Q: What is the target?

A: It is the ATP-binding protein of a molybdenum ABC transporter from an unclassified Campylobacter, possibly just one domain of it. The binder is a nanobody.

Q: Here are the starting sequences, each numbered sequentially rather than by an antibody scheme.

Target: MNVLAGKILSFHHKDEIFLVKVELERGEIFNVLMLDFPSLHAKLNSNIELLFKEDELILSSKEVLLGVENKLSLEIQSFTKGAILSQVFFKDNLSALLSNEAFELLNLAPSQKIFGYIKPSDIMLKV

Nanobody: QVQLQESGGGLVQPGGSLRLSCAASGTIFKDSDLGWYRQAPGKERELVASIEDSDTTFYAESVEGRFTISRDNVKNTLYLQMNSLKPEDTAMYYCRDIQSKSWGQGTQVTVSS

This is the structural model for those sequences.
């Protein structure tokens, strides 16, 4: 589980849909989309954690335009290759989990700087 | 390059009002999310109010109903109307363009009798 700390900048609520904008301690600005979270007490300046799975972090060696607005600039520390899956470890205790085929396509090296993308709907908020 | 300049701070008695202004160059305010932040001595800088490019506004609980954020897109200027000021509102107030992460130099607001 990846964990990022941040503070709420703004939020919208219509029916059961919450769209929350968060500034991460790292500096990135993320959107979080929640479709059924009526008990969330989102307030400006609330300290929150953003949680997402390692396999929900989409990696790209180049900065690209996607239909995904949440982007991290990442620096590779290490990686491990298993029988089916490979794990890539980044600075700030972040990691990504890929199939071995996807891992080989990226041709990664330690200390390489790359980009990670996360859909707003793949993020959980923890107060 | 984005440049932001705050003005309108000062010394005011409790219950008084002030209007802060933030003039901008190097950015187009109508297309940006903008915010007013404040920092009291020994505390973290906190978001007080924000306005999105849609003109939707958000306020910290401590100032809701007393402060009003607005902008004048013709003058490229952001405002904070502060009414019913309290001693706990004493802080350095900063204007911010959230997308560019640019800050102004700040303007001091002091609320004391």
């Amino acid at each position: 589980m990846n964990v990022l700390a941040g503070k709420i900048l703004s939020f919208h609520h219509k029916d059961e849909i919450f769209l929350v904008k968060v500034e991460l301690e790292r500096g990135e600005i993320f959107n979080v989309l929640m479709l059924d979270f009526p008990s969330l007490h989102a307030k400006l300046n609330s300290n929150i954690e953003l949680l997402f799975k390692e396999d929900e972090l989409i990696l790209s060696s180049k900065e690209v335009l996607l239909g995904v607005e949440n982007k991290l600039s990442l620096e590779i520390q290490s990686f491990t290759k298993g029988a089916i899956l490979s794990q890539v470890f980044f600075k700030d205790n972040l990691s990504a989990l890929l199939s071995n085929e996807a891992f080989e396509l990226l041709n990664l090296a330690p200390s390489q700087k790359i980009f990670g993308y996360i859909k707003p709907s793949d993020i959980m908020l923890k107060v | 390059q984005v440049q932001l300049q705050e003005s309108g701070g000062g010394l005011v008695q409790p219950g008084g009002s002030l209007r802060l202004s933030c003039a901008a160059s190097g950015t187009i305010f109508k297309d940006s999310d903008l915010g007013w932040y404040r920092q009291a001595p020994g505390k973290e800088r906190e978001l007080v109010a924000s306005i999105e490019d849609s003109d939707t506004t958000f306020y910290a609980e401590s100032v809701e109903g007393r402060f009003t954020i607005s902008r004048d897109n013709v003058k490229n200027t952001l405002y904070l109307q502060m009414n019913s000021l309290k001693p706990e509102d004493t802080a350095m107030y900063y204007c911010r363009d959230i997308q560019s992460k640019s800050w102004g130099q700040g303007t001091q607001v002091t609320v004391s009798s």

Where is the site?

A: It spans the target's strand residues I8 to H13, K21, E23, G27 to I29 and N45, plus loop residues K43 and L44. The nanobody's CDR2 lies along L9 to H12, its CDR3 reaches E23 and G27, and its framework meets K43 to N45. The structures and the effects on binding all come from a prediction model, so they are plausible estimates and not measurements.

Q: The first step is T56E in CDR2, where the threonine rests against target H12. What happens?

A: Predicted binding is stronger, and the mutation is kept. E56 still lies against H12 and now hydrogen-bonds to it, probably because the longer side chain brings an acceptor within reach of the ring. Binder E61 also settles against target K43.

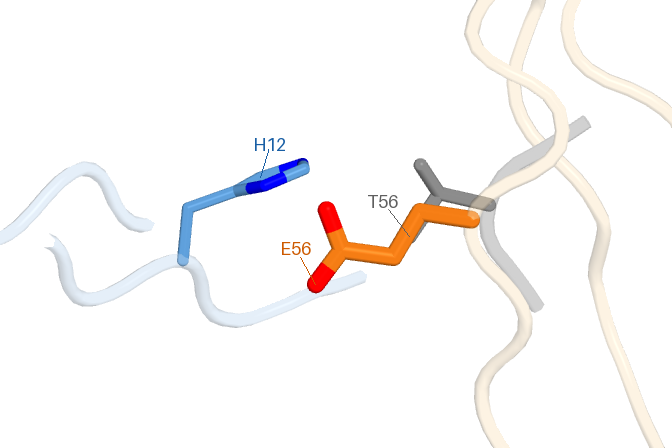
T56E beside target H12, with the old side chain in gray, the new one in orange and target residues in blue. The close-ups each come from a single predicted structure, whose polar contacts are dashed; some don't hold up in repeat predictions, and the text doesn't count them.

Q: In CDR1, D33 only grazes target K21. What does D33Q do?

A: It comes out behind the best design so far in the prediction, and is dropped. The model cannot place this variant with confidence. A longer side chain may fit poorly here, but there are no reliable contacts to check that against.

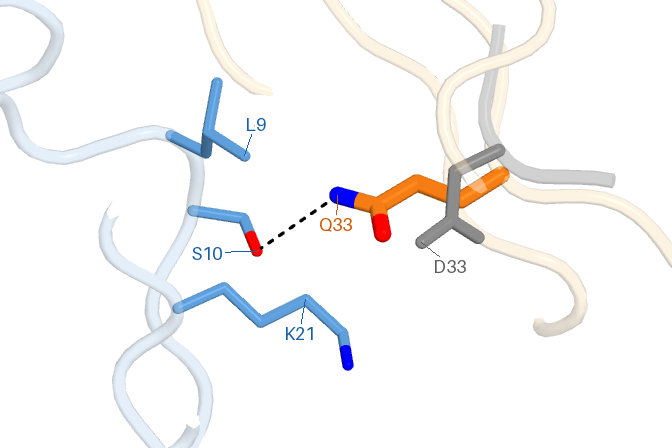
D33Q near target L9, S10 and K21.

Q: And Y59Q, at a CDR2 tyrosine that just brushes target L44?

A: Predicted binding is about the same, so Y59 stays. Glutamine brushes L44 just as lightly, suggesting that the ring contributes little. A hydrogen bond from binder S50 to the target's L9 backbone appears, with no evident benefit.

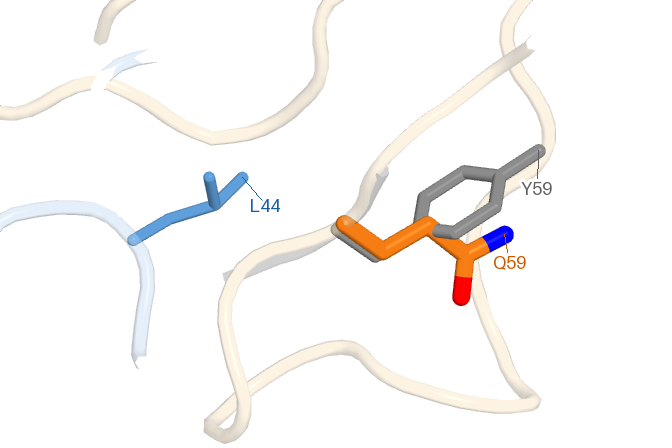
Y59Q near target L44.

Q: Next is F58Y/R96L. F58 in CDR2 lies against target S10, H12 and L44, and R96 in CDR3 forms a salt bridge with target E23.

A: The pair falls far behind in the prediction and is discarded. No dependable pose emerges. Leucine cannot form the salt bridge, and tyrosine adds a hydroxyl that needs room, so either could be responsible.

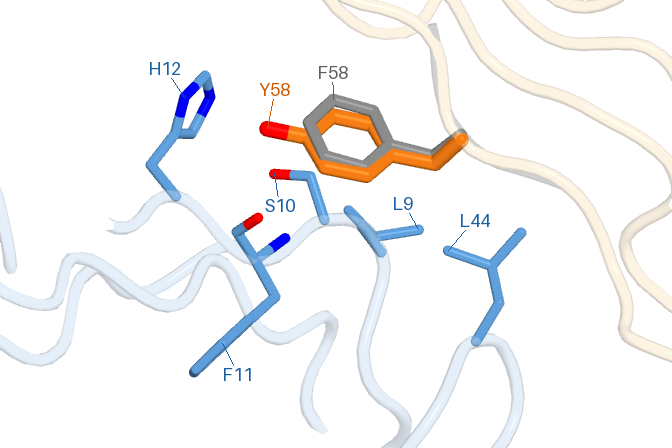
F58Y laid onto the earlier design's pose, with target L9 to H12 and L44.

Q: What about S50A/E52Y/Y59D, all in CDR2? S50 and Y59 lightly touch target L9 and L44 respectively, while E52 hydrogen-bonds to target S10 and H12.

A: Predicted binding is much weaker, and none of these is kept. The pose becomes uncertain. Losing the polar groups at 50 and 52 may loosen the hold on the target strand, though the three mutations cannot be separated.

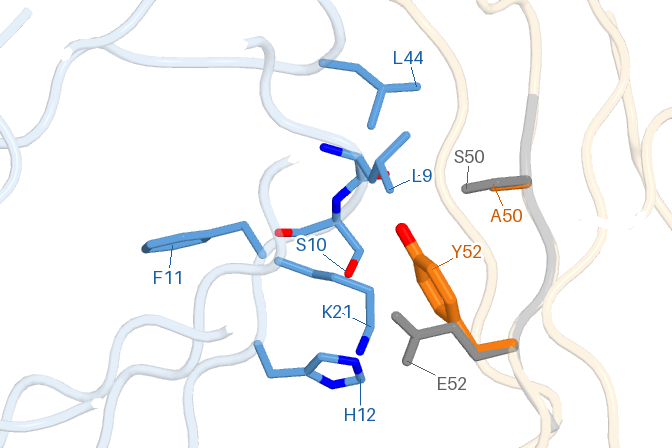
E52Y and S50A laid onto the earlier design's pose, with target L9 to H12, K21 and L44.

Q: F58T/Y59R/R96Y replaces the ring against target S10, H12 and L44, the tyrosine grazing L44, and the arginine paired with E23. How does it fare?

A: It trails by a wide margin in the prediction and is set aside. Again the model finds no convincing placement. The lost salt bridge is a plausible cause, but so are the CDR2 changes.

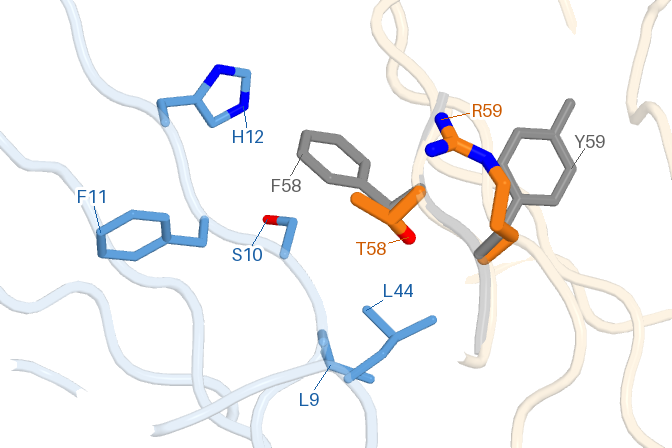
F58T and Y59R laid onto the earlier design's pose, with target L9 to H12 and L44.

Q: And F58W/R96Q, changing that same ring and the same partner of target E23?

A: This too gives far weaker predicted binding, so the T56E design stands. Its pose is unreliable. Glutamine is polar but uncharged, and tryptophan may crowd the strand. Every replacement of R96 so far comes with a change at 58, so its importance remains an inference.

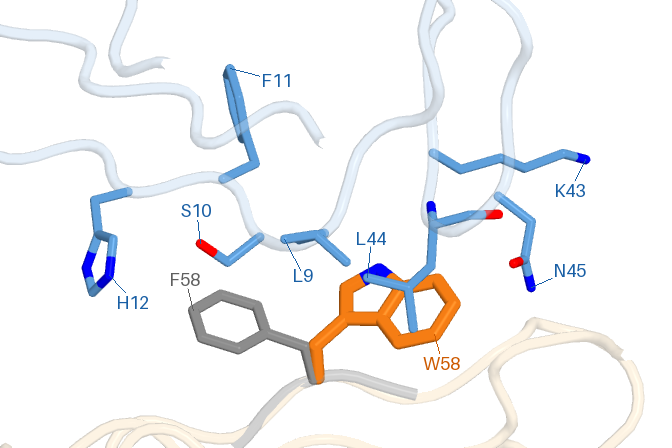
F58W laid onto the earlier design's pose, with target L9 to H12 and K43 to N45.

Q: Y59S trims the tyrosine that skims target L44. Does that matter?

A: The prediction is essentially level, and tyrosine is retained. Serine skims L44 too. With glutamine also tolerated, this side chain seems peripheral to the interface.

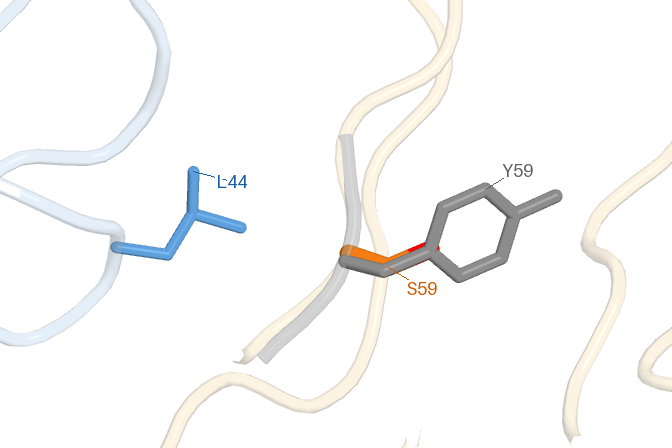
Y59S near target L44.

Q: What does F58N do, in place of the ring lying on target S10, H12 and L44?

A: It comes out ahead in the prediction and joins T56E. N58 keeps contact with S10 and L44 and hydrogen-bonds to the backbone of target F11. An amide can satisfy an exposed backbone group as a phenyl ring cannot, which probably helps. Binder D33 now leans on K21, E52 leans on S10, and S50 bonds to the L9 backbone, although E56 loses its bond to H12.

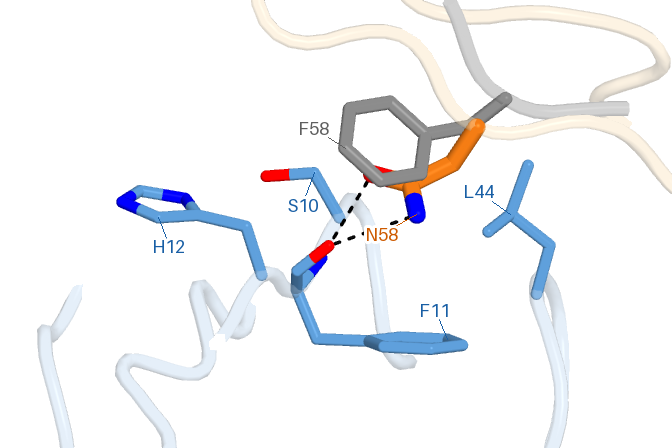
F58N among target S10, F11, H12 and L44.

Q: Then N58F/I98M. N58 bonds to the target's F11 backbone and touches S10 and L44, while I98 in CDR3 sits against target L9 and I29.

A: Predicted binding drops sharply, and both mutations are rejected. No trustworthy pose remains. Phenylalanine gives up the backbone bond, but earlier designs hold their pose with F58, which points to I98M. Flexible methionine may fill this hydrophobic spot less well than branched isoleucine.

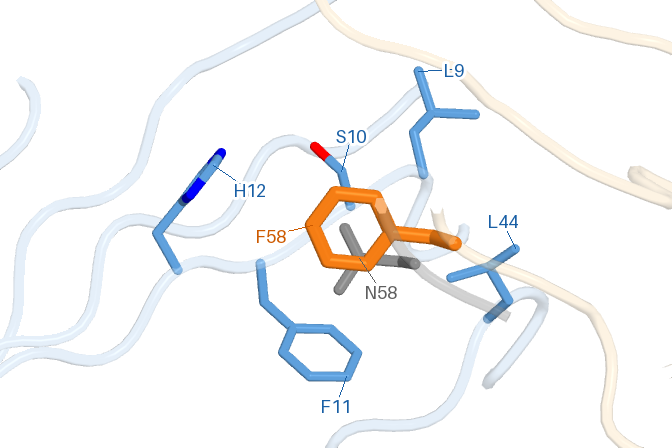
N58F with target L9 to H12 and L44.

Q: K101 in CDR3 rests on target G27 and hydrogen-bonds to its backbone. What comes of K101R?

A: It comes out behind in the prediction, so lysine stays. Arginine makes the same G27 contacts, but binder D33, E52 and I98 lose their packing on target K21, S10 and L9, respectively. The larger head group may shift the nanobody a little.

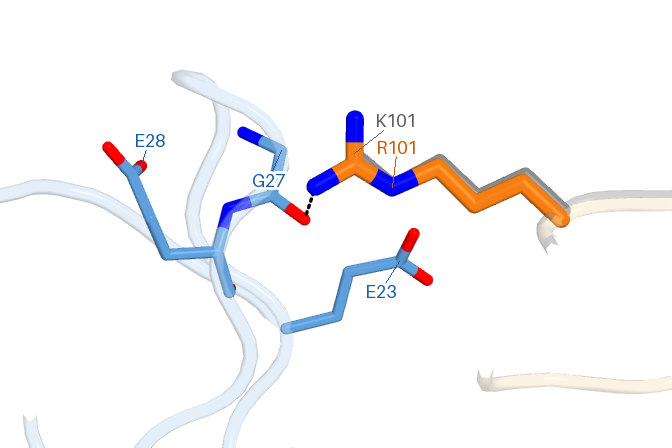
K101R near target E23, G27 and E28.

Q: What about E52H/I98F? E52 hydrogen-bonds to target S10 and H12 and leans on S10, and I98 touches target L9 and I29.

A: Predicted binding is stronger, and both carry forward. H52 lies against H12, and F98 against L9 and K21. Binder S54 and E56 now hydrogen-bond to H12, and E56 also to the target's H13 backbone, while N58 leaves S10. Rings may offer better packing as neighbors take over the hydrogen bonding, but neither mutation can be credited alone.

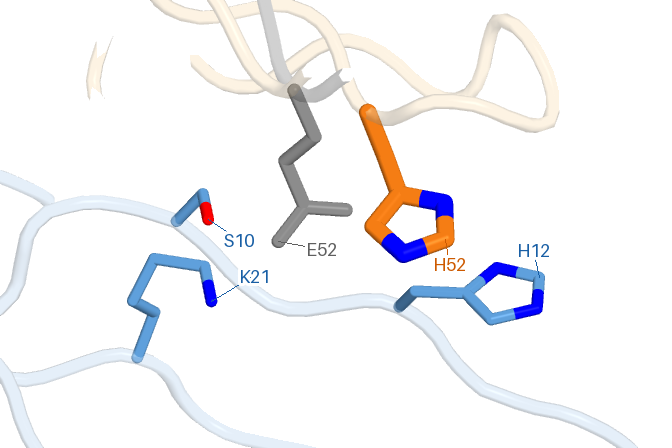
E52H near target S10, H12 and K21.

Q: K101 now touches target I29 while still bonding to the G27 backbone. How does K101Q compare?

A: There is no real change in predicted binding, and it is not adopted in this step. Glutamine keeps the I29 contact without the G27 bond, so neither that bond nor the positive charge appears essential.

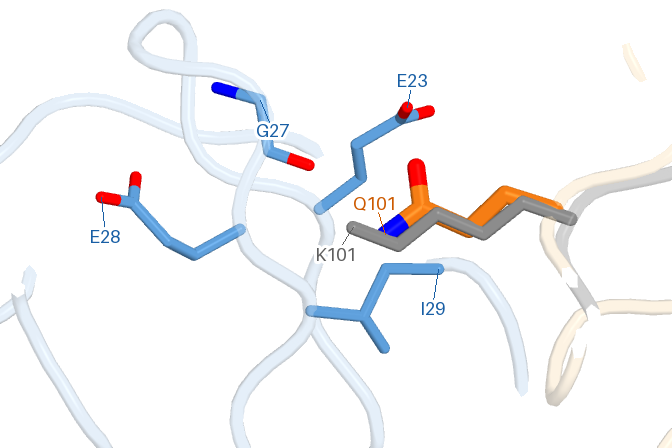
K101Q near target E23 and G27 to I29.

Q: And D33T/T57A/K101Q? D33 bonds to target S10 and leans on K21, T57 in CDR2 has no lasting target contact, and K101 meets G27 and I29.

A: The combination comes out ahead in the prediction and becomes the best design so far. T33 keeps the K21 contact without the S10 bond, A57 stays clear of the target, and Q101 touches I29. Since K101Q alone is neutral, the gain probably involves D33T, T57A or both. The contacts do not explain it.

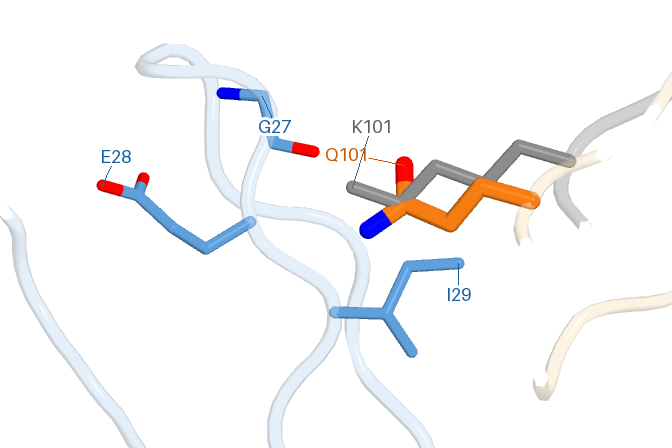
K101Q beside target G27, E28 and I29.

Q: D53 in CDR2 makes no consistent contact with the target. What follows from D53S?

A: Predicted binding holds about level, and D53 remains. Serine does not engage the target either, which likely explains the indifference.

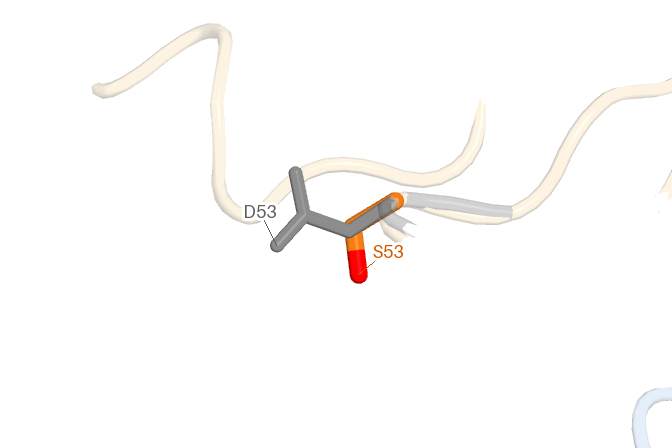
D53S, with no target residue close enough to be drawn.

Q: Consider H52D/N58Q/Q101K. H52 lies on target H12, N58 bonds to the F11 backbone and touches F11 and L44, and Q101 touches I29.

A: Predicted binding is far weaker, and the set is dropped. Yet D52 touches and bonds to H12, Q58 keeps the asparagine's contacts, and K101 regains the G27 bond. Elsewhere, binder E56 loses its bond to the H13 side chain, and E61 its packing on K43. Lysine and glutamine are interchangeable at 101 in an earlier step, so the CDR2 mutations are the likelier cause, perhaps by altering how that region sits.

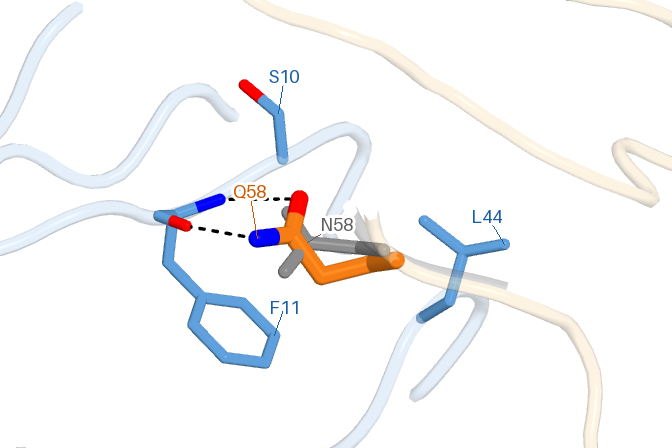
N58Q with target S10, F11 and L44.

Q: What of Q99N, at a CDR3 position with no stable target contact?

A: It is neither ahead nor behind in the prediction, so Q99 stays. The shorter amide also makes no lasting contact, and presumably has little to disturb.

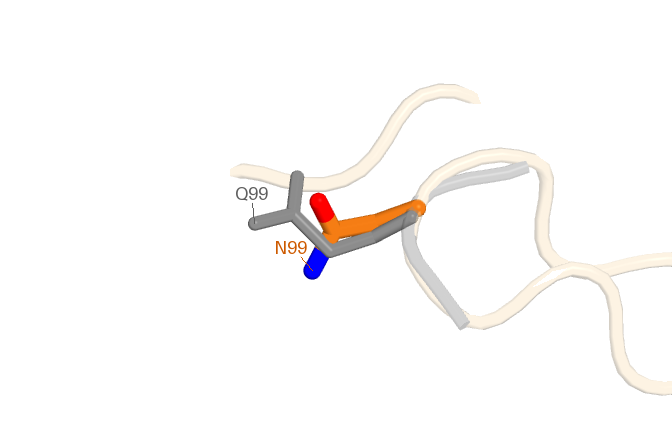
Q99N, with no target residue near enough to show.

Q: Q101 rests against target I29. What does Q101F do there?

A: It lands far behind in the prediction and is not kept. Phenylalanine still touches I29, so the contacts alone do not account for the drop. Taken with the arginine result, it suggests that a broad, flat group suits this spot less than the slimmer lysine or glutamine.

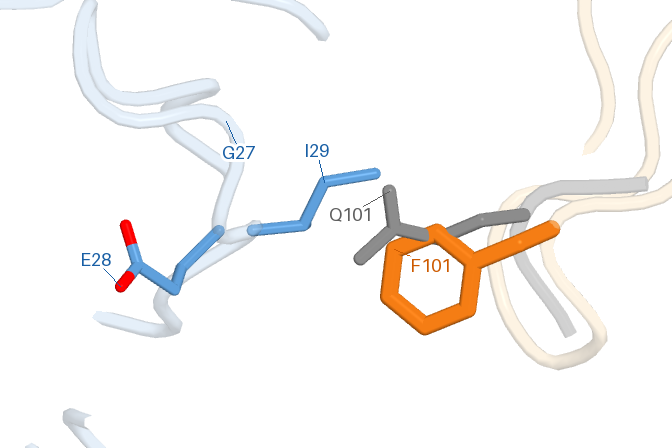
Q101F beside target G27, E28 and I29.

Q: And E56N/N58M/Q101F? E56 lies on target H12 and bonds to H12 and H13, N58 bonds to the F11 backbone and touches F11 and L44, and Q101 touches I29.

A: Predicted binding is much weaker, leaving the best design so far unchanged. N56 keeps the H12 packing and H13 backbone bond but loses the bonds to the histidine side chains. M58 spreads across target I8, S10, F11, K43 and L44 without the backbone bond, and F101 touches I29. Q101F alone causes a large drop, so the cost of the other two is unclear.

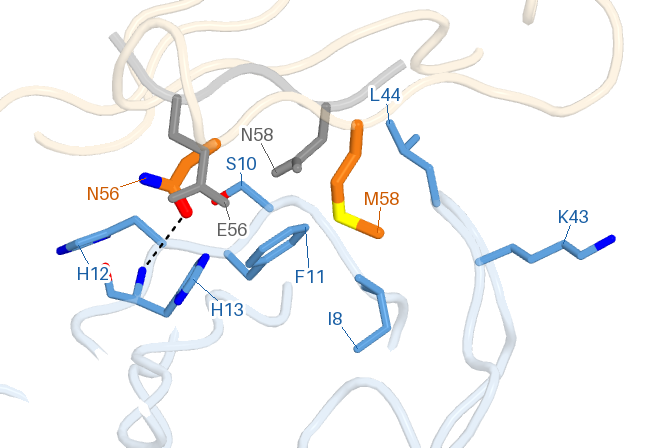
N58M and E56N with target I8, S10 to H13, K43 and L44.

Q: Which design is best overall?

A: The one carrying D33T/E52H/T56E/T57A/F58N/I98F/K101Q. It comes out far ahead of the start in the prediction, with a confidently modelled interface.

Its sequence: QVQLQESGGGLVQPGGSLRLSCAASGTIFKDSTLGWYRQAPGKERELVASIHDSDEANYAESVEGRFTISRDNVKNTLYLQMNSLKPEDTAMYYCRDFQSQSWGQGTQVTVSS

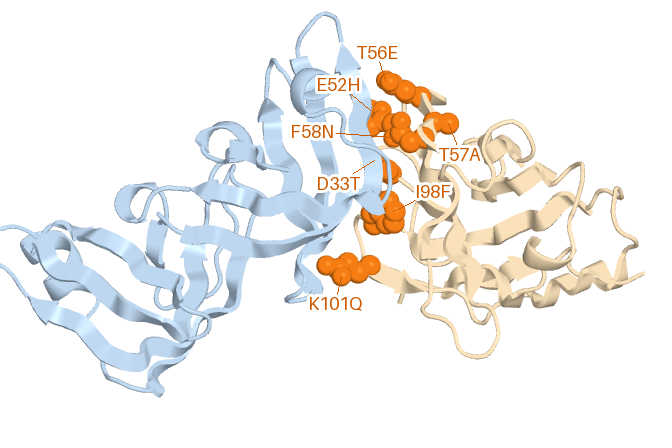
The final complex, with the target in pale blue, the binder in pale orange and side chains that differ from the start as orange spheres.

Q: What does this target want from a binder?

A: The predictions favor a polar CDR2 along the target's L9 to H13 strand. Binder S50 and N58 hydrogen-bond to its backbone, H52 lies against H12, and S54 and E56 bond to the histidines. E56 and N58 have the clearest support, each helping as a single mutation.

Around that core, they favor hydrophobic binder residues, with L47 on target L9 and L44, and F98 on L9 and I29. Compact T33 sits against target K21. Binder R96 and E61 pair with the opposite charges of target E23 and K43, though neither is tested alone. Binder positions 53, 59 and 99 tolerate the small polar replacements tried singly.

The predictions argue against glutamine at 33, arginine or phenylalanine at 101, and probably methionine at 98. Removing R96 looks risky, as does replacing several CDR2 contact residues at once, even when the new side chains appear to touch more of the target.